# Reading mutations in a nanobody against ribosomal protein uL14

The target is large ribosomal subunit protein uL14 from Geobacillus kaustophilus.

Target sequence: MIQQESRLKVADNSGAREVLVIKVLGGSGRRYANIGDVVVATVKDATPGGVVKKGQVVKAVVVRTKRGVRRPDGSYIRFDENACVIIRDDKSPRGTRIFGPVARELRDKDFMKIISLAPEVI

Starting nanobody, numbered sequentially rather than by an antibody scheme: QLQLVESGGGLVQAGGSMRLSCAASGTIIDYIMGWHRQAPGKQRELVAKIFEHVTVYDDSVKGRFTISRDNTKNTVYLQMNSLKVEDTAVYYCAAVSVQINAETYWGQGTQVTVSS

In silico complex, binder last:
Amino acid sequence: MIQQESRLKVADNSGAREVLVIKVLGGSGRRYANIGDVVVATVKDATPGGVVKKGQVVKAVVVRTKRGVRRPDGSYIRFDENACVIIRDDKSPRGTRIFGPVARELRDKDFMKIISLAPEVI
Amino acid sequence: QLQLVESGGGLVQAGGSMRLSCAASGTIIDYIMGWHRQAPGKQRELVAKIFEHVTVYDDSVKGRFTISRDNTKNTVYLQMNSLKVEDTAVYYCAAVSVQINAETYWGQGTQVTVSS
């Protein structure tokens, strides 16, 4: 379960490699995030010279989870990691590239630029 | 607009302790509160931050410094123990809203000098 103090891999080229979740957005008392949810996080590891730096507070959308999601047809999609993309307030990515697959549920949550940049949508 | 005022800085011997305070002009419950420091000739760096029960420390201070907050007094504290000469810097209080853009509010800073 992704919650406060969870660590997420960063699946973009923003410069951040790993973030630590500070808050799960989406209303009062919300504790857990899954695919398509937005978190406020601090950057724990970053490449030198990137757009985003270690210690910076960022918003990020969850694009892969180990827990996964159940789909209406009864299938279940899971990933081998918990990963996020660093975003701006308009839901666009801060980076220019997305690494690895993203869940198609992001389309339903209106993350269309991330969907368009991802190498694979599953 | 949130205003932040630091206090508690000064001169302390290496191995000693000091507690910094940061008084905010308004409620801090929805802010990530933190301490940063800037040594002469260096860039400002994160020391510690806190939101609710979540705390984050720079590796150089972990185990020696403790950040805490009192939401009823709109005040954030940095307890600094086992101080080292390399901890000498101007310490700044910072606030970042979790609800809006990531705009950071800064205090004016308080000098901490650790003598050997």
């Amino acid at each position: 379960m992704i919650q406060q103090e969870s660590r997420l891999k960063v699946a973009d080229n923003s410069g951040a490699r790993e973030v630590l979740v500070i808050k799960v957005l989406g209303g009062s008392g919300r504790r857990y995030a899954n695919i398509g949810d937005v978190v406020v996080a601090t950057v724990k590891d970053a490449t030198p010279g990137g757009v985003v730096k270690k210690g910076q507070v960022v918003k990020a959308v969850v694009v892969r989870t180990k827990r996964g999601v159940r789909r209406p047809d009864g299938s279940y999609i899971r990933f081998d990691e918990n990963a996020c993309v660093i975003i701006r307030d308009d839901k666009s990515p801060r980076g220019t590239r997305i690494f690895g697959p993203v869940a198609r549920e992001l389309r339903d949550k209106d993350f269309m630029k991330i969907i368009s940049l991802a190498p694979e949508v599953i | 607009q949130l205003q932040l005022v630091e206090s508690g800085g000064g001169l302390v011997q290496a191995g000693g302790s000091m507690r910094l305070s940061c008084a905010a002009s308004g409620t801090i419950i929805d802010y990530i509160m933190g301490w940063h420091r800037q040594a002469p000739g260096k860039q400002r760096e994160l020391v510690a931050k806190i939101f609710e029960h979540v705390t984050v420390y720079d590796d150089s201070v972990k185990g020696r410094f403790t950040i805490s907050r009192d939401n009823t007094k709109n005040t954030v504290y940095l307890q600094m123990n086992s101080l080292k000469v390399e901890d000498t810097a101007v310490y700044y209080c910072a606030a970042v809203s979790v609800q809006i853009n990531a705009e950071t509010y800064w205090g004016q800073g308080t000098q901490v000098t650790v003598s050997s």

Every structure and outcome here reflects a computed view of the interface, not a laboratory measurement.

## Mutant 1

Problem: You are deciding whether to order Lys49→Gly with Val56→Leu, both in CDR2. Is it predicted to bind better or worse than the starting design, our template?

Solution: Worse; predicted binding drops, and the template stays. In the template, binder Lys49 hydrogen-bonds to the target's Thr42 and Gly55 backbone, while binder Val56 only grazes target Leu20, Thr42 and Lys44. Glycine has no side chain to make those bonds, but the mutant cannot be placed reliably, and either mutation could be responsible.

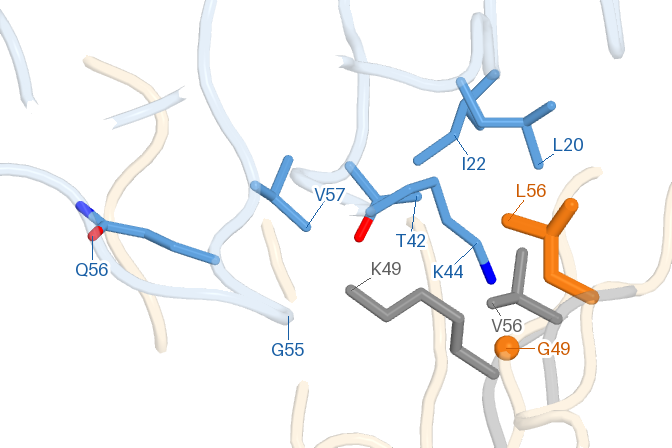
Lys49→Gly and Val56→Leu near target Leu20, Thr42, Lys44 and Gly55, with old side chains gray, new ones orange and target residues blue. Each close-up shows one of several predicted models, with close polar atoms joined by dashes; the discussion ignores those that don't recur across predictions.

## Mutant 2

Problem: Is predicted binding preserved, improved or reduced following Lys49→Asn and His53→Leu in CDR2?

Solution: Preserved, and the template is unchanged. Binder Asn49 keeps the hydrogen bond to target Thr42 but not to Gly55, and Leu53 gives up histidine's contacts with target Gln4. Elsewhere, some packing shifts and binder Glu52 gains a salt bridge to target Lys23, so gains may offset losses.

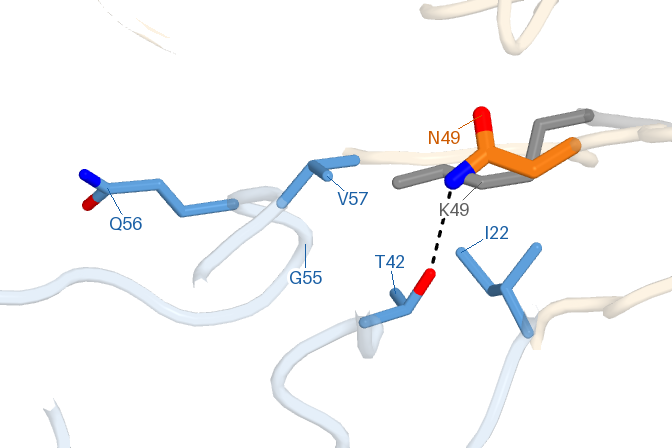
Lys49→Asn beside target Thr42 and Gly55.

## Mutant 3

Problem: Is Ala102→Glu in CDR3 favourable or unfavourable for predicted binding?

Solution: Favourable, by a large margin, and this mutant becomes the template. Binder Ala102 hardly reaches target Val57, whereas Glu102 lies near target Asp89. Like charges repel, so that pairing does not explain the gain. The benefit may be indirect: binder Gln99 gains a backbone hydrogen bond to target Lys59, binder Asn101 settles against target Val57, and binder Glu52 forms a salt bridge with target Lys23.

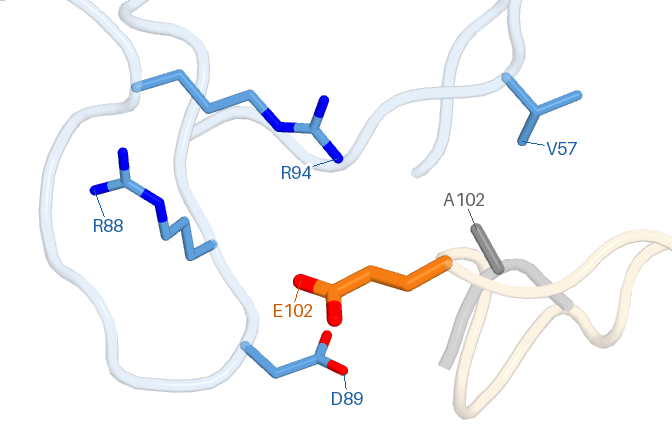
Ala102→Glu with target Val57, Arg88, Asp89 and Arg94.

## Mutant 4

Problem: With Val54→Tyr in CDR2 and Gln99→Tyr in CDR3, is modelled binding tightened or loosened?

Solution: Greatly loosened, by the look of it, so neither mutation is kept. In the template, binder Val54 rests against target Gln4 and Glu5, and binder Gln99 makes a backbone hydrogen bond to target Lys59. No dependable arrangement emerges for the mutant. One or both large rings may be hard to accommodate.

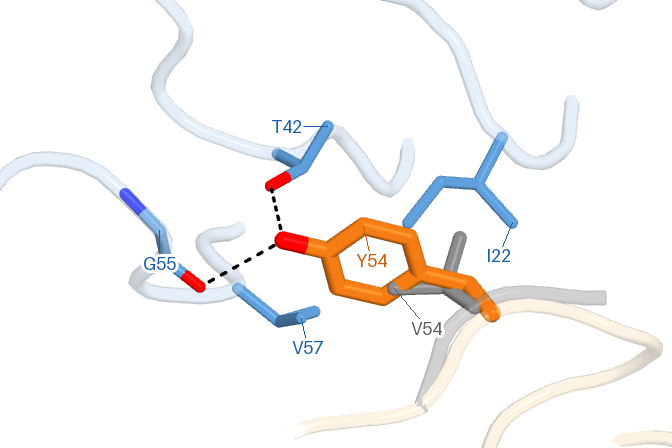
Val54→Tyr, with the old binder laid onto the new pose and target Ile22, Thr42, Gly55 and Val57 drawn.

## Mutant 5

Problem: Suppose you could order Glu52→Asp in CDR2 with Asn101→Val in CDR3. Should you expect better or worse binding than the template's?

Solution: Better; predicted binding improves, and both mutations enter the template. Binder Asp52 keeps the hydrogen bond to target Gln4 but loses the salt bridge to Lys23. Where binder Asn101 met only target Val57, Val101 also meets Val40, Val58 and Lys59 and makes a backbone hydrogen bond to Asp89. Binder Glu102 adds packing against target Arg88 and hydrogen bonds with Asp89. Valine plausibly suits this largely nonpolar strand surface, though the two mutations' effects are not separated.

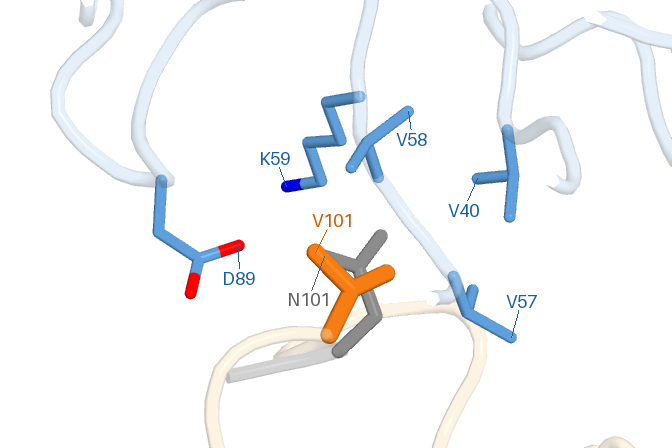
Asn101→Val among target Val40, Val57, Val58, Lys59 and Asp89.

## Mutant 6

Problem: Following Phe51→Tyr and Val56→Ile in CDR2, is computed binding preserved, improved or reduced?

Solution: Preserved; the template stands. Binder Tyr51 lies against target Ile22 and Lys23 as phenylalanine does, adding a hydrogen bond to Lys23. Binder Ile56 reaches target Ile22 as well as Thr42, while binder Lys49 stops packing against Thr42. A new hydrogen bond may bring little when it merely replaces one with water.

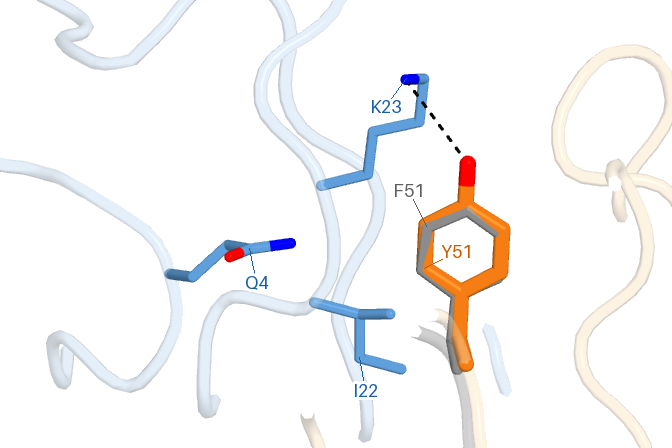
Phe51→Tyr beside target Gln4, Ile22 and Lys23.

## Mutant 7

Problem: Would you call Lys49→Val in CDR2 with Val96→Ile in CDR3 favourable or unfavourable for predicted binding?

Solution: Unfavourable, so the pair is set aside. Binder Val49 loses lysine's hydrogen bonds to target Thr42 and Gly55 and only brushes Ile22 and Thr42. Binder Ile96 keeps valine's contact with target Val57. Among other shifts, binder Ile32 leaves target Val57 and binder Val98 leaves target Lys23. Valine may be too short to be useful at position 49, but the pair leaves that uncertain.

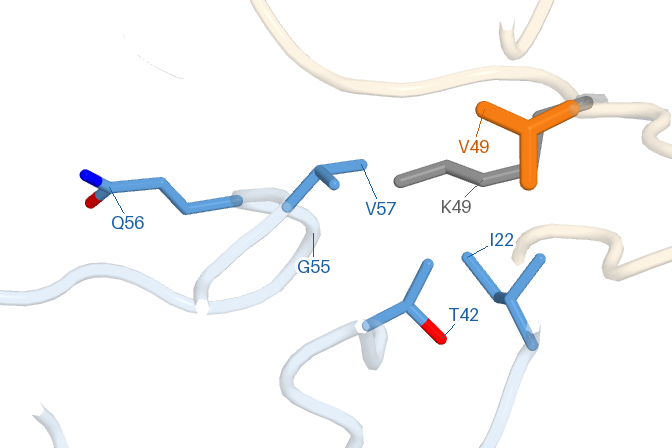
Lys49→Val near target Ile22, Thr42, Gly55 and Val57.

## Mutant 8

Problem: Does Val98→Gln in CDR3 tighten or loosen modelled binding?

Solution: It appears to loosen it, and Val98 stays. Binder Gln98 still lies against target Lys23 and adds a hydrogen bond to it. However, binder Lys49 loses its bond to target Thr42, and binder Glu102 loses its backbone bond to target Asp89 while shifting its packing from Arg88 to Arg94. The local gain seems to cost more elsewhere.

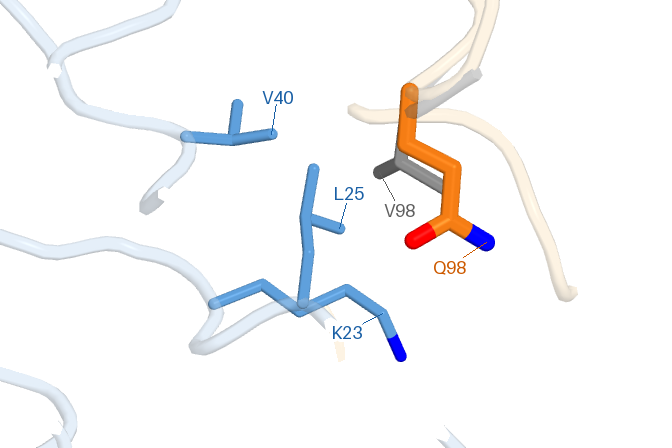
Val98→Gln with target Lys23, Leu25 and Val40.

## Mutant 9

Problem: You are considering an order for Val96→Ile with Gln99→Glu, both in CDR3. Is its predicted binding better or worse than the template's?

Solution: Neither; it is about the same, and the template remains. Binder Ile96 keeps the packing against target Val57, and binder Glu99 keeps the backbone hydrogen bond to target Lys59. A backbone bond can survive a side-chain change, and the added negative charge brings no evident reward.

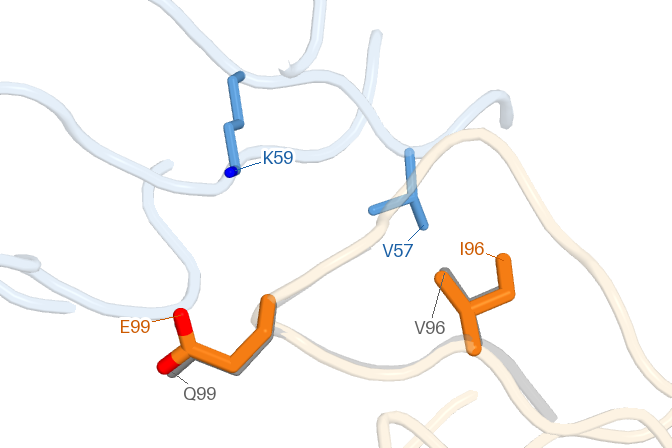
Val96→Ile and Gln99→Glu beside target Val57 and Lys59.

## Mutant 10

Problem: Do Gln99→Glu and Glu102→Asp in CDR3 preserve, improve or reduce predicted binding?

Solution: They preserve it and are not adopted. Binder Glu99 again holds the backbone bond to target Lys59. The shorter Asp102 gives up packing against target Arg88 and Asp89 and the hydrogen bonds with Asp89, yet retains glutamate's salt bridge to target Arg94. Either acidic residue seems acceptable here.

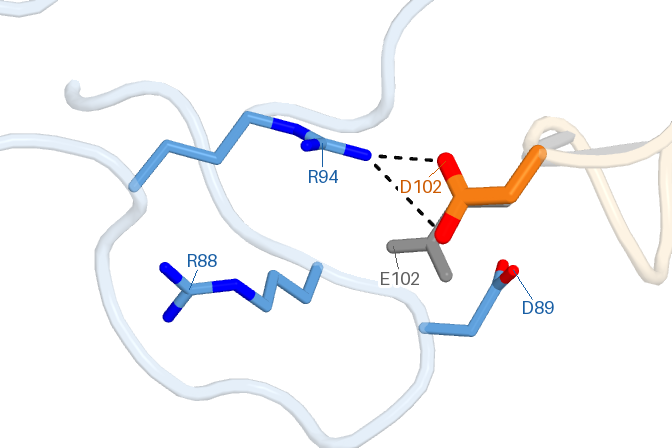
Glu102→Asp with target Arg88, Asp89 and Arg94.

## Mutant 11

Problem: For computed binding, is Ile100→His in CDR3 favourable or unfavourable?

Solution: Neither; it looks neutral, and Ile100 stays. Both side chains only skim target Asp89, suggesting a peripheral position. Binder His53 loses its hydrogen bond to target Gln4, and binder Glu102 its salt bridge to target Arg94, without apparent cost.

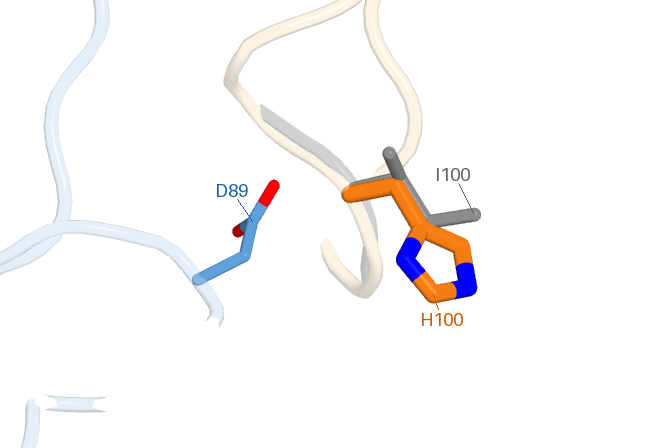
Ile100→His near target Asp89.

## Mutant 12

Problem: With Ile32→Val in CDR1 and Val96→Ile in CDR3, is predicted binding tightened or loosened?

Solution: Slightly tightened, it seems, and this mutant becomes the template. Binder Val32 still touches target Ile22 and Val57, and binder Ile96 still touches Val57. The unchanged contacts do not explain the gain. One side chain loses a carbon as the other gains one, which may refine their shared fit around target Val57.

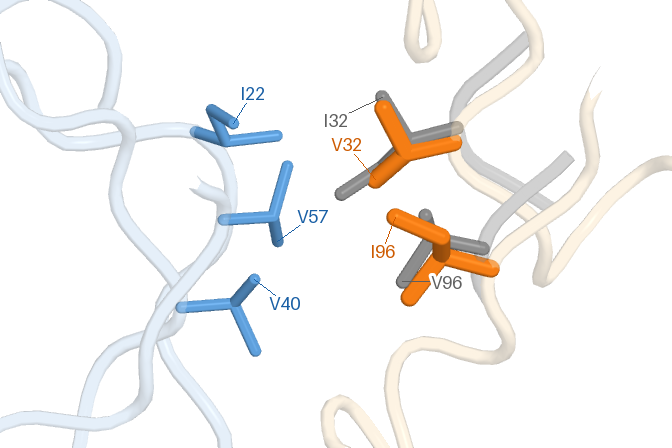
Ile32→Val and Val96→Ile with target Ile22, Val40 and Val57.

## Mutant 13

Problem: Before ordering Val101→Arg in CDR3, would you expect it to bind better or worse than the template?

Solution: Far worse; predicted binding drops sharply, and Val101 stays. That valine sits against target Val40, Val57, Val58 and Lys59, whereas the mutant finds no trustworthy position on the target. A long, positive side chain probably fits poorly among three valines and beside a lysine.

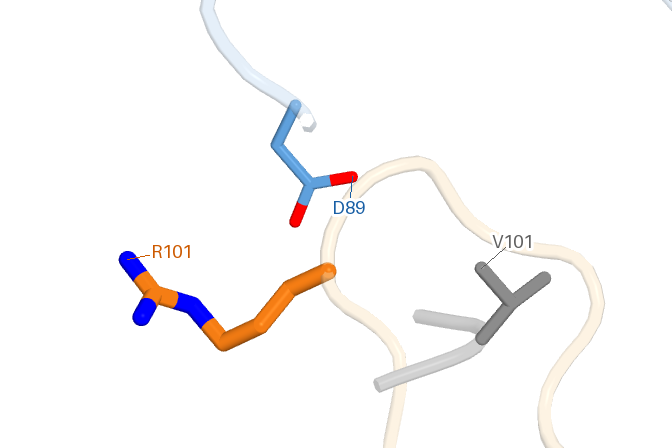
Val101→Arg, with the old binder laid onto the new pose and target Asp89 drawn.

## Mutant 14

Problem: Is modelled binding preserved, improved or reduced following Val101→Phe in CDR3?

Solution: Greatly reduced, so the template holds. Binder Phe101 keeps valine's partners, including the backbone bond to target Asp89. But binder Val32 loses target Ile22 and Val57, and binder Gln99 loses its bond to target Lys59. The ring may push other parts of the binder away, suggesting that size matters here as well as hydrophobicity.

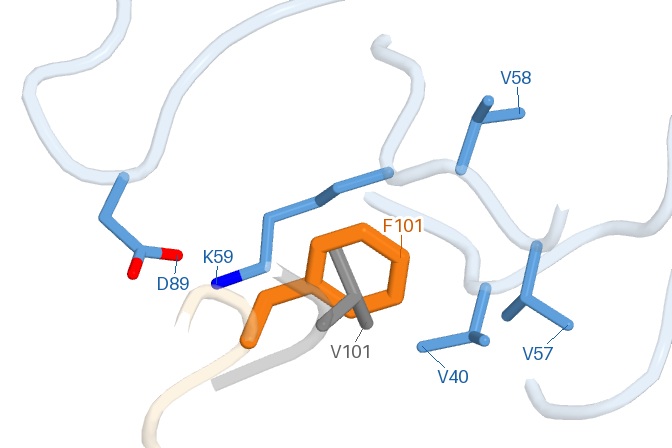
Val101→Phe among target Val40, Val57, Val58, Lys59 and Asp89.

## Mutant 15

Problem: Is Lys49→Leu in CDR2 with Val101→Ile in CDR3 favourable or unfavourable for predicted binding?

Solution: Neither; the pair looks neutral and is not carried forward. Binder Ile101 keeps valine's contacts and also leans on target Asp89, so a little extra bulk appears tolerable. Binder Leu49 lacks lysine's hydrogen bonds but still reaches target Val57, which may help explain why it is tolerated. Elsewhere, binder Val56 gains contact with target Thr42, while binder Glu102 loses target Arg88 and Arg94.

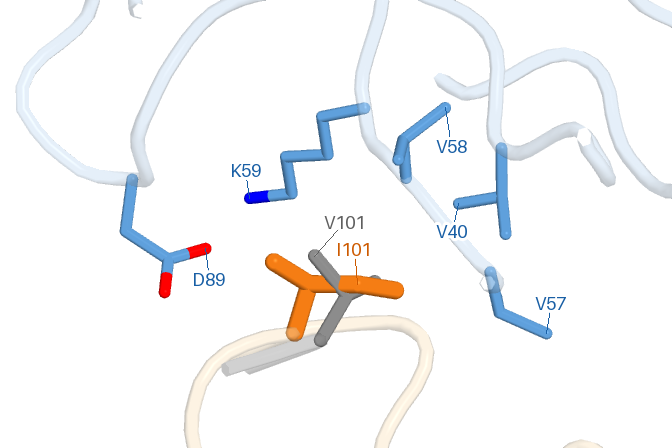
Val101→Ile among target Val40, Val57, Val58, Lys59 and Asp89.

## Mutant 16

Problem: With Val54→Tyr in CDR2 and Gln99→Lys in CDR3, is computed binding tightened or loosened?

Solution: Much loosened, by all appearances; neither mutation is kept. Binder Tyr54 extends beyond target Gln4 and Glu5 to Leu20 and Ile22, and binder Lys99 retains the backbone bond to target Lys59. Meanwhile, binder Val32, Asp52 and Glu102 lose contacts with target Ile22, Gln4 and Arg88, respectively. Both mutants containing Tyr54 fare badly, which suggests crowding, but each also alters position 99.

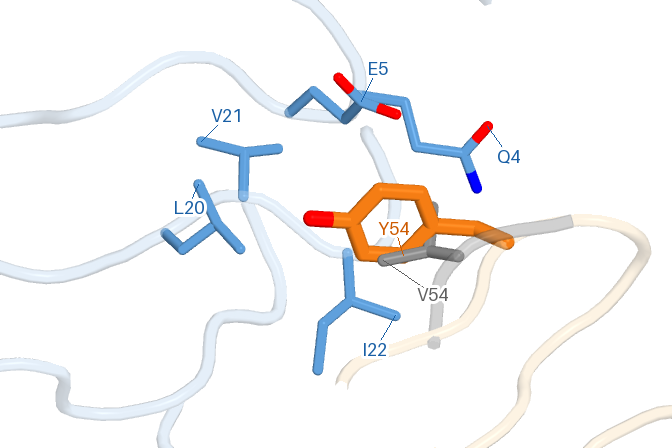
Val54→Tyr near target Gln4, Glu5, Leu20 and Ile22.

## Mutant 17

Problem: You are weighing an order for Phe51→Tyr in CDR2 with Ile100→Glu in CDR3. Is it predicted to bind better or worse than the template?

Solution: Neither; it is about level, and the template stays. Binder Tyr51 again adds a hydrogen bond to target Lys23 while keeping the ring's packing. Binder Glu100, like isoleucine, scarcely meets target Asp89, and binder Glu102 loses its salt bridge to target Arg94. Both mutated positions appear to allow some variation.

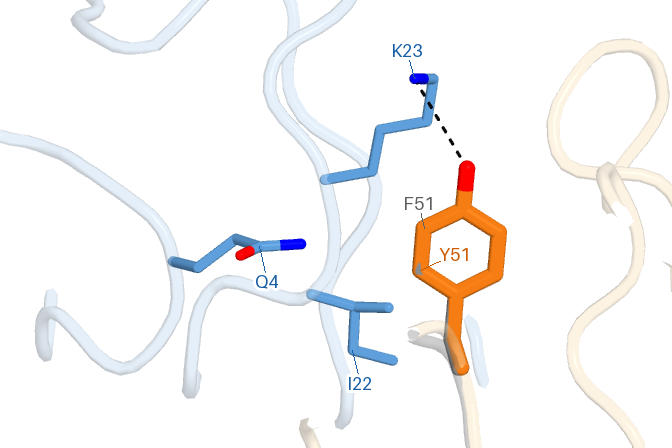
Phe51→Tyr with target Gln4, Ile22 and Lys23.

## What uL14 wants from a binder

The best design is mutant 12, predicted to bind far better than the start. It carries Ile32→Val, Glu52→Asp, Val96→Ile, Asn101→Val and Ala102→Glu, and its interface is modelled with confidence.

Final sequence: QLQLVESGGGLVQAGGSMRLSCAASGTIIDYVMGWHRQAPGKQRELVAKIFDHVTVYDDSVKGRFTISRDNTKNTVYLQMNSLKVEDTAVYYCAAISVQIVEETYWGQGTQVTVSS

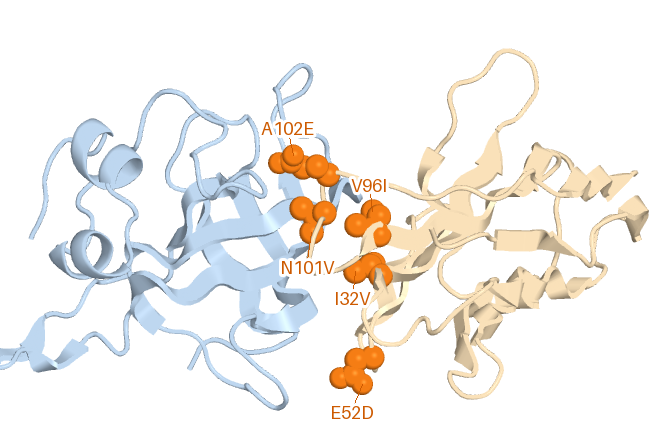
The whole final complex, with the target pale blue, the binder pale orange and side chains that differ from the start as orange spheres.

The predictions favour compact nonpolar side chains against the target's strands. Binder positions 32 and 96 share target Val57, valine or isoleucine at 101 covers the patch around target Val40 and Val57, and Val98 rests on target Lys23. They also favour an acidic residue at binder position 102, by the target's Arg88, Asp89 and Arg94, along with CDR3 backbone hydrogen bonds to target Lys59 and Asp89.

In CDR2, the favoured designs place an aromatic ring at 51 against target Ile22 and Lys23, with Asp52, His53 and Val54 around target Gln4. Binder position 49 seems to need either a hydrogen bond to target Thr42 or packing against Val57: lysine, asparagine and leucine are tolerated, whereas the mutants carrying glycine or valine fall behind.

The predictions argue against arginine or phenylalanine at binder position 101, glutamine at 98 and probably tyrosine at 54. Overall, they favour side chains that fit their own site while leaving the rest of the interface seated.